Designing a minibinder against a Providencia helix-turn-helix protein

A tryptophan on one of the target's helices marks this site, with leucine and isoleucine side chains around it and a loop bearing serine and threonine nearby. The target is a DNA-binding helix-turn-helix protein from Providencia, possibly a single domain of it, and the binder is a 91-residue helical miniprotein. All structures and effects on binding here are computed, not measured.

Target sequence: MKSNIISGQVGAFLRKSRKEKNMTGKQLAKLIGISQQQISRYEMGITSITLEQLDHFLIVLDKRWIDVINYIEKNTESEKRTENKGSMNKYTSWGDYSTKNIINNC

Starting binder: SSDEEFEKALKAIVKRVNALSDNEEDQELAIFFILKLIQLFMKDGLPAKLDVEEVLSLFKKVKKAKSSKDKEQVSEEKVVNYVKKIKKARQ

Here is the predicted structure of the unmutated complex.
Amino acid sequence: MKSNIISGQVGAFLRKSRKEKNMTGKQLAKLIGISQQQISRYEMGITSITLEQLDHFLIVLDKRWIDVINYIEKNTESEKRTENKGSMNKYTSWGDYSTKNIINNC
Amino acid sequence: SSDEEFEKALKAIVKRVNALSDNEEDQELAIFFILKLIQLFMKDGLPAKLDVEEVLSLFKKVKKAKSSKDKEQVSEEKVVNYVKKIKKARQ
Repeated sequence: MKSNIISGQVGAFLRKSRKEKNMTGKQLAKLIGISQQQISRYEMGITSITLEQLDHFLIVLDKRWIDVINYIEKNTESEKRTENKGSMNKYTSWGDYSTKNIINNC
Repeated sequence: SSDEEFEKALKAIVKRVNALSDNEEDQELAIFFILKLIQLFMKDGLPAKLDVEEVLSLFKKVKKAKSSKDKEQVSEEKVVNYVKKIKKARQ
């Protein structure tokens, strides 16, 4: 696990967790006490997050620190498995961290 | 349950490590350290409890490494050795 990948995966986890609660970015921003633009930047992995800020997100989103690792491990394994996704989508998705695409069923 | 005790100790560690993390570099290191700790314990089964003071001692040593590259490497090495130590003590 590398630190430069962590910001992106943590951000994606936060976005997924927010959407699971049917919460808008504006609603989350109000609960956290920051701007909606800052929520978007955290979710995209552009802004470095602190321990205190991440813990605050987890509390508001009703998530545990263990849930962050479960997400990262699941998506790291998914990245290794998605060798053939290129056939469906030629453009990189928001959280695409695939290292290899193999088109096998055309 | 042991999962609840692990989470309680982990929350205490997060608070204590945050208090030791005064700048952006320290915060990035802290995130890396915490996530690596959890990752390695999940692979080998979660312990009934973490020794909060021992983990804090590890983080303090990581912060004193010479450079940012060394800090990440030292963090990984110390966490790996800690997990091995706990696993061996359970045998």

That tryptophan is the target's W65, and the binder's L10 and V14 (helix 1) and I34, L35 and I38 (helix 2) initially rest against it. Each trial makes substitutions in the reference, the best binder so far, and is compared with it.

Trial 1. E7K/E28D/K36G is predicted to diminish binding. In helix 1, K7 gives up the glutamate's contact with target R64, as might be expected between positive charges. In helix 2, D28 keeps the hydrogen bond to target S48, while G36 replaces a marginal contact with a residue that tends to destabilize helices. The pose shifts, and binder K11 loses its salt bridge to target D55.

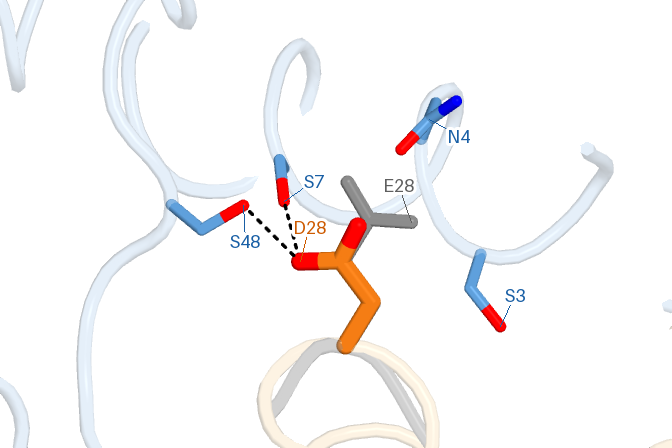
E28D near target S3, S7 and S48, with the old binder laid onto the new pose; in close-ups the old side chain is gray, the new one orange and target residues blue. Only one of the repeated predictions is pictured each time, with dashes for its possible hydrogen bonds; only those that persist from model to model count as bonds in the text.

Trial 2. With F6L/E7L/V14I, the modelled interaction gets much weaker. The original helix 1 side chains lie against target I66, R64 and W65, respectively. The variant cannot be placed reliably, so its contacts offer no explanation.

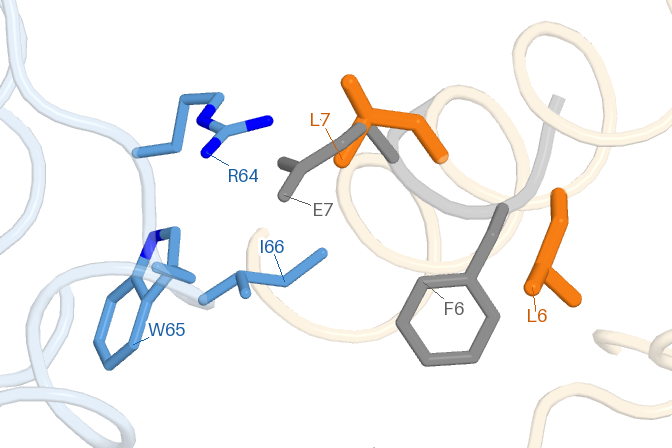
E7L and F6L beside target R64, W65 and I66, with the variant laid onto the earlier pose.

Trial 3. F6W/E7G is inferior by the score. The bulkier W6 fails to keep the phenylalanine's contact with target I66, and G7 has no side chain to offer target R64. The salt bridge from binder K11 also disappears, suggesting that helix 1 sits less well.

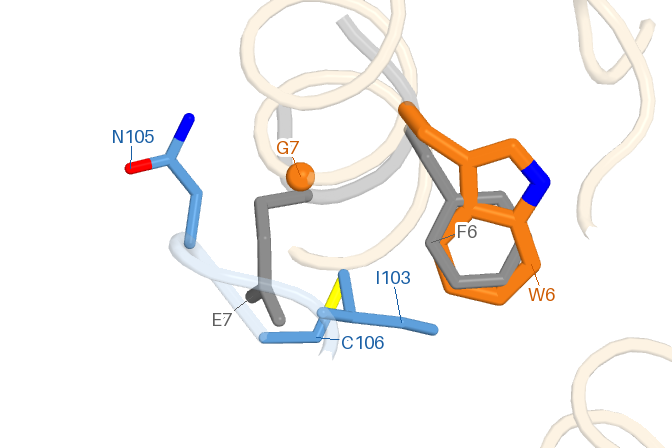
E7G and F6W with target I103, N105 and C106, the old binder laid onto the new pose.

Trial 4. For E7L/I34A, predicted affinity is far lower, and no dependable pose emerges. I34, in helix 2, bridges target L51 and W65, so alanine could leave a hollow between them. However, E7L is also present in trial 2, where the pose is equally uncertain.

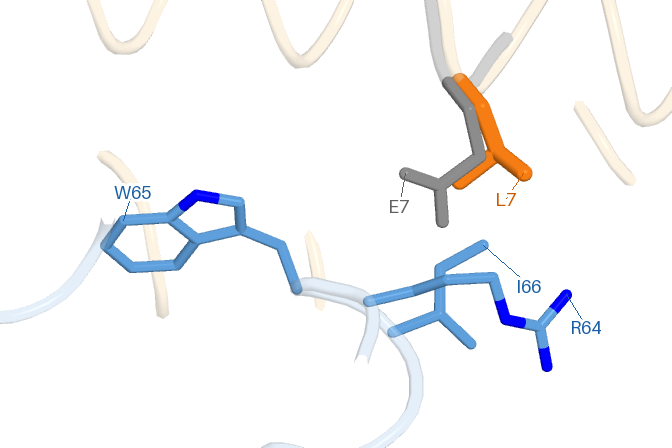
E7L near target R64, W65 and I66, with the variant laid onto the earlier pose.

Trial 5. E7Q/Q27K/M42V is predicted to diminish binding sharply. Q7 still meets target R64, and V42, in helix 2, still meets target I66 and I69. The clearer losses are polar: K27 lacks the glutamine's hydrogen bond to the backbone of target L51, and its helix 2 neighbors E24 and E28 stop bonding to target S48.

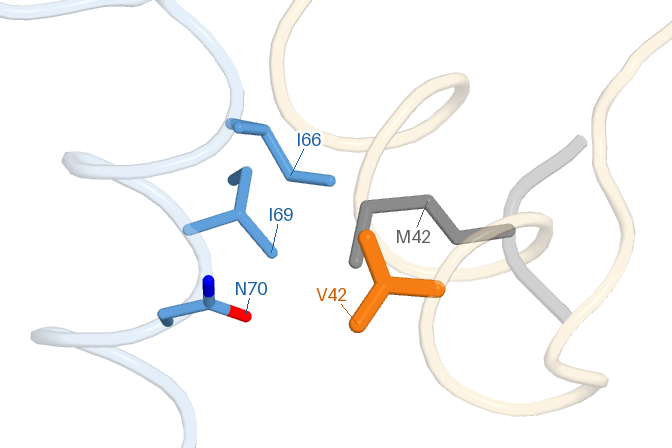
M42V beside target I66, I69 and N70.

Trial 6. N18D/F32Y/K63F makes the modelled interaction weaker. D18, in helix 1, accepts hydrogen bonds from the backbone of target L51 and E52, though it comes close to the negative charge of E52. In helix 2, Y32 only grazes target S3 and I6, which the phenylalanine packs against, and that may be the cost. The pose shifts, and position 63, in helix 3, has no lasting target contact with either residue.

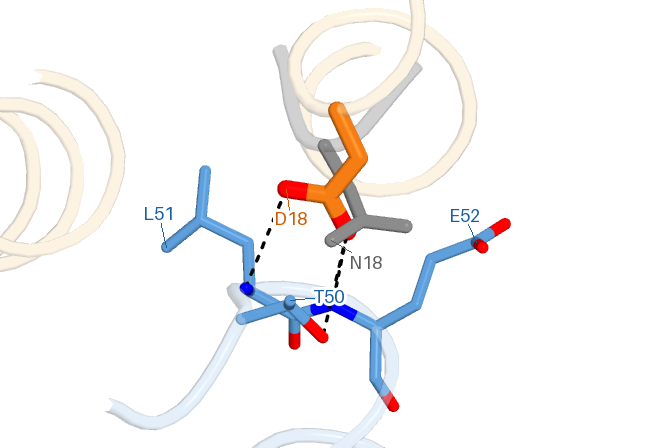
N18D beside target T50, L51 and E52, with the old binder laid onto the new pose.

Trial 7. Q27Y/E28D is predicted to boost binding. The tyrosine lies across target S48 and T50, plausibly giving the loop a broader surface to rest on, and the shorter D28 keeps its hydrogen bond to S48. Binder E24 loses its own bond to that serine. Position 27 no longer bonds to the backbone of target L51, but binder N18 takes over that role. Both substitutions enter the reference.

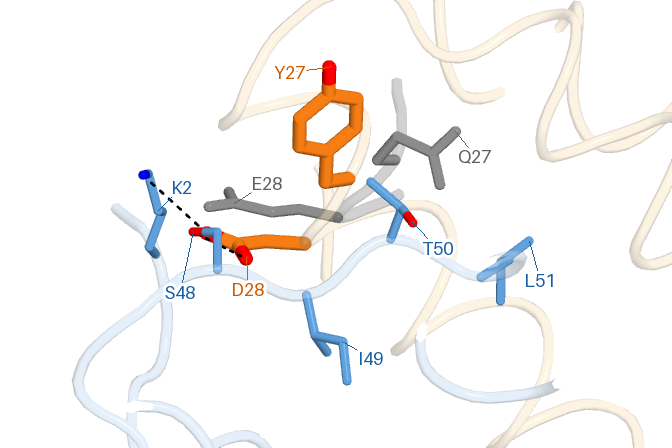
Q27Y and E28D with target K2, S48, I49, T50 and L51.

Trial 8. Predicted affinity is lower with Q39K/L58A/K66P. K39, in helix 2, forms a salt bridge with target E73 but leaves target I69, and the pose shifts. Positions 58 (helix 3) and 66 (a loop) make no steady target contact, so a smaller side chain and a proline there may act through the binder's own fold.

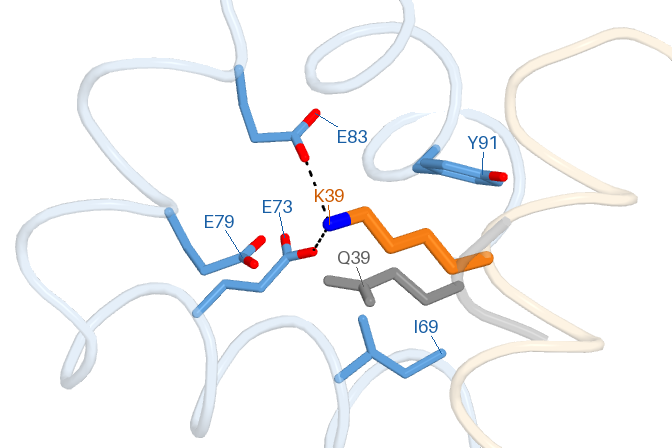
Q39K with target I69, E73, E79, E83 and Y91, the old binder laid onto the new pose.

Trial 9. I13L/Y27K/K64A is far inferior by the score. K27 touches target T50 but not S48, binder E24 also leaves S48, and binder N18 loses its bond to the backbone of target L51. Positions 13 (helix 1) and 64 (helix 3) lie outside the interface. A looser hold around the loop is a possible cause, though it cannot be pinned on one substitution.

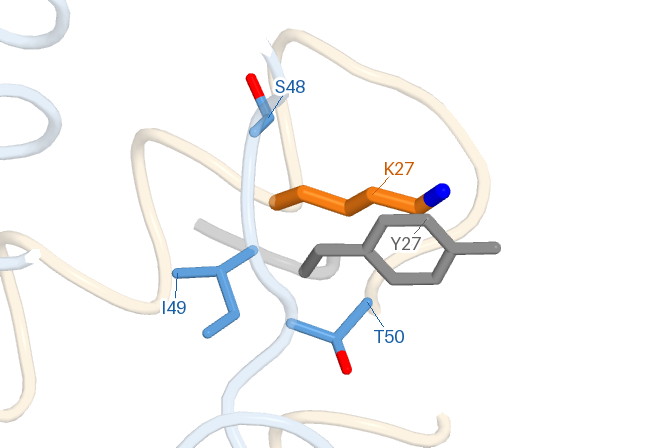
Y27K beside target S48, I49 and T50.

Trial 10. With V14M/N18D/Y27K, the modelled interaction gets stronger. The longer, flexible M14 keeps target L51 and W65 and reaches D55. D18 bonds to the backbone of target L51 and E52, where a carboxylate suits the exposed amides at a helix start despite the nearby like charge. In the shifted pose, K27 covers both target S48 and T50, and binder E24 bonds to the S48 backbone. All three are carried forward. Since D18 and K27 each appear in earlier losing variants, their value seems to depend on context.

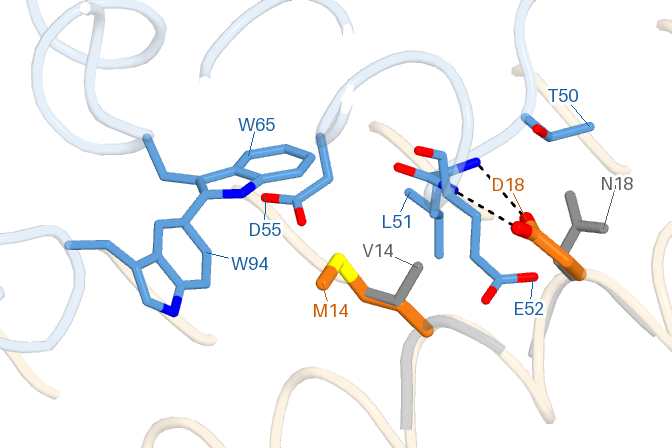
N18D and V14M with target T50, L51, E52, D55, W65 and W94, the old binder laid onto the new pose.

Trial 11. E24K/K27H/D28H is predicted to diminish binding. The reference's two acidic residues both hydrogen-bond to target S48. K24 merely rests against it, and H28 keeps the bond to target S7 but not to S48. H27 supplies a new bond to S48, apparently too little to replace the carboxylates.

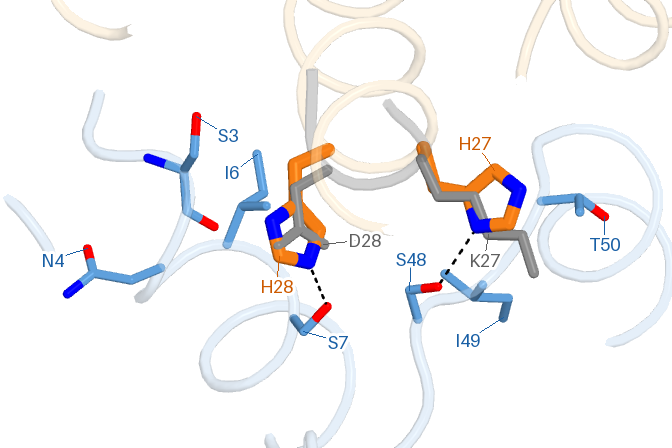
D28H and K27H with target S3, N4, I6, S7, S48, I49 and T50.

Trial 12. L10M/M42H/E76D is superior by the score. H42 keeps the methionine's contacts with target I66 and Y97 and adds W94, and its flat ring may suit these aromatic neighbors. Elsewhere, binder F32 settles against target K2, S3 and I6. Neither M10 (helix 1) nor D76 (helix 4) touches the target steadily, but all three substitutions join the reference.

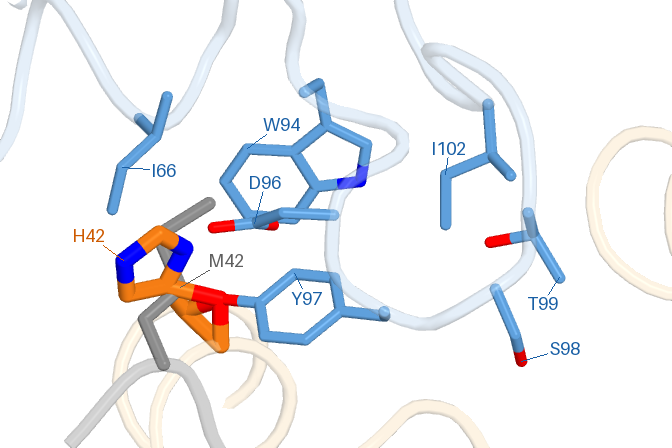
M42H with target I66, W94, D96, Y97, S98, T99 and I102.

Trial 13. For E7D/E24F/F41Y, predicted affinity is lower. F24 spreads over target S7, I46, T47 and S48 but gives up the glutamate's hydrogen bonds, probably a poor exchange on a polar loop. The pose shifts, and binder M14 and K15 lose target D55 and E52, respectively. Neither D7 nor Y41 (helix 2) makes a steady target contact.

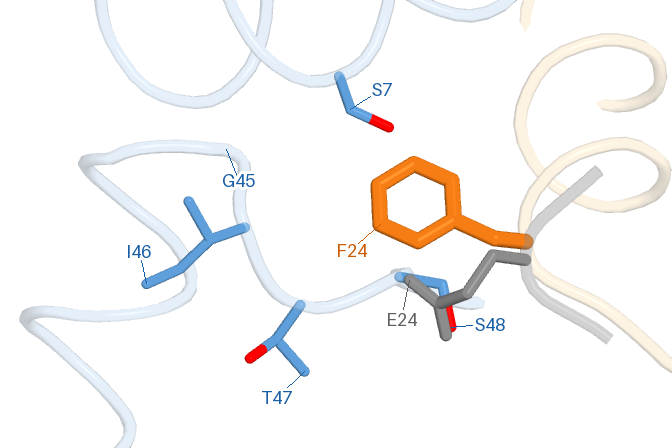
E24F beside target S7, G45, I46, T47 and S48.

Trial 14. The modelled interaction gets weaker with I31V/H42M/G45F. V31, in helix 2, still reaches target I6, and F45, in the following loop, only brushes target S98. Restoring methionine at 42 loses target W94, which fits a benefit from histidine without proving it. Binder F32 also leaves target I6, and binder I34 leaves target W65.

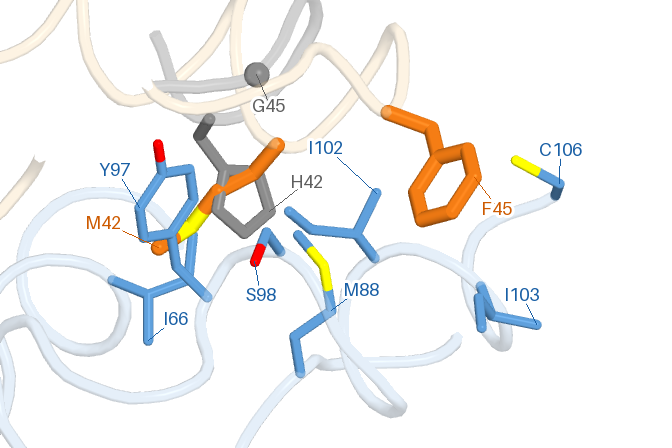
H42M and G45F with target I66, M88, Y97, S98, I102, I103 and C106.

Trial 15. E7N/E24L/F32P is inferior by the score. L24 scarcely reaches target S48 and no longer bonds to it. P32 abandons the phenylalanine's contacts with target M1, K2, S3 and I6, and proline may also distort helix 2. The pose shifts, with N7 only skimming the target's C-terminal tail.

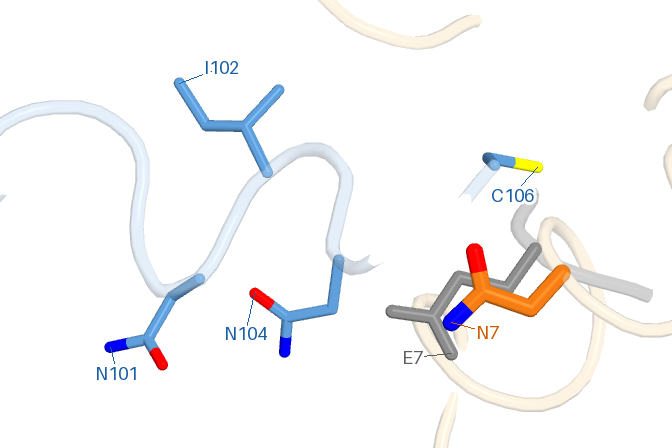
E7N near target N101, I102, N104 and C106.

Trial 16. F32L/L35M is predicted to diminish binding, although both residues stay hydrophobic. L32 retains only target I6. M35 keeps target W65, V68 and I69 and gains I72, but releases M1 and I6. Binder E72, in helix 4, also stops bonding to target S3, so the loss plausibly comes from a looser grip on the target's N-terminus.

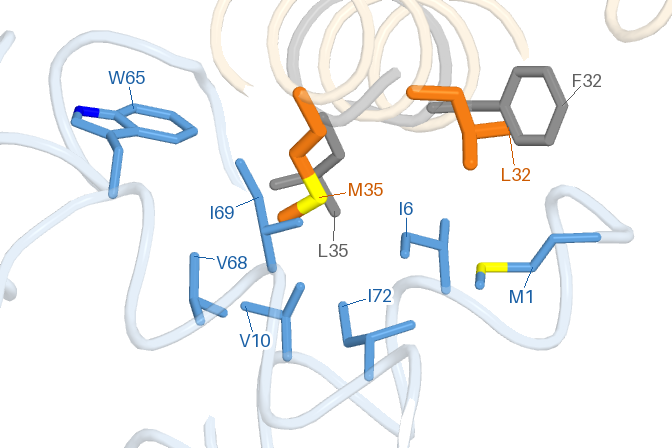
L35M and F32L with target M1, I6, V10, W65, V68, I69 and I72.

Trial 17. Predicted affinity is lower for F6W/F41Y. Neither new ring holds onto the target, and the old ones make at most a glancing contact, so any effect is probably indirect. The pose shifts, separating binder F32 from target I6 and breaking the bonds from binder E72 to target S3.

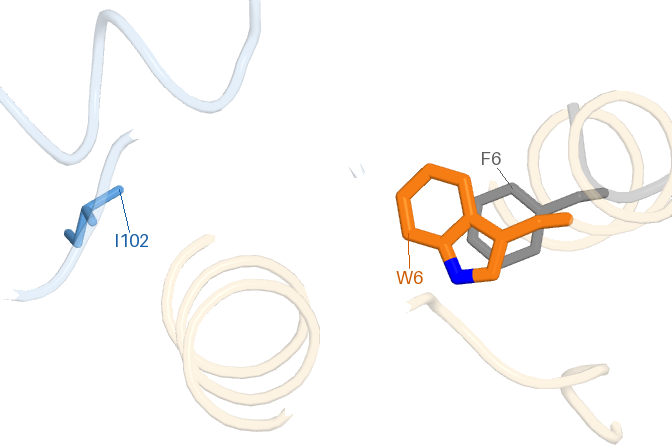
F6W with target I102.

Trial 18. With D18Q/A30M/F32I, the modelled interaction gets much weaker. Q18 still bonds to the backbone of target L51, but not to that of E52. M30, in helix 2, touches the same target L51 as the alanine, and its bulk may contribute to the shifted pose. I32 keeps target M1 and I6 while losing K2 and S3.

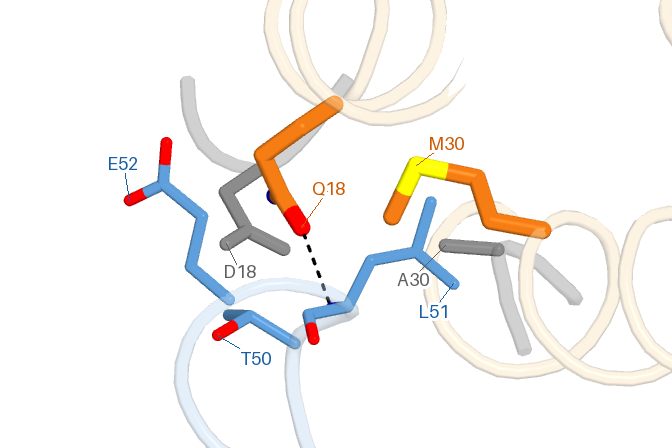
D18Q and A30M beside target T50, L51 and E52.

The best design overall comes from trial 12 and differs from the start by L10M/V14M/N18D/Q27K/E28D/M42H/E76D. Its predicted affinity is far higher than the starting binder's, and its interface is modelled with confidence.

Final binder: SSDEEFEKAMKAIMKRVDALSDNEEDKDLAIFFILKLIQLFHKDGLPAKLDVEEVLSLFKKVKKAKSSKDKEQVSDEKVVNYVKKIKKARQ

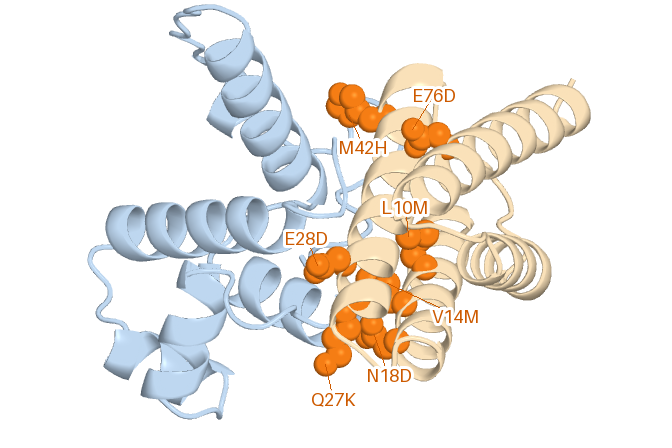
The whole final complex, with the target pale blue, the binder pale orange and side chains that differ from the start as orange spheres.

Because substitutions are always made in groups, the preferences at single positions are inferences. The predictions favor a hydrophobic center, with binder M14, I34, L35 and I38 around target W65, and M14, V17, a small A30 and I34 against target L51. They favor phenylalanine at binder position 32 over the target's N-terminus, and histidine at 42 beside target W94 and Y97.

Around that center, they favor hydrogen-bond acceptors: binder D18 at the backbone of target L51 and E52, binder E24 and D28 at target S48, and binder E72 at target S3. Position 27 does best with a side chain that spans target S48 and T50, whether tyrosine or, in the right setting, lysine. Binder K11 and Q39 add polar contacts with target D55 and E73.

The predictions argue against basic or hydrophobic replacements for binder E24, against exchanging F32 for tyrosine, proline or an aliphatic residue, and against trimming I34 or enlarging F6. They also suggest caution with glycine or proline in the helices, and with a new salt bridge or extra packing that comes at the expense of existing contacts.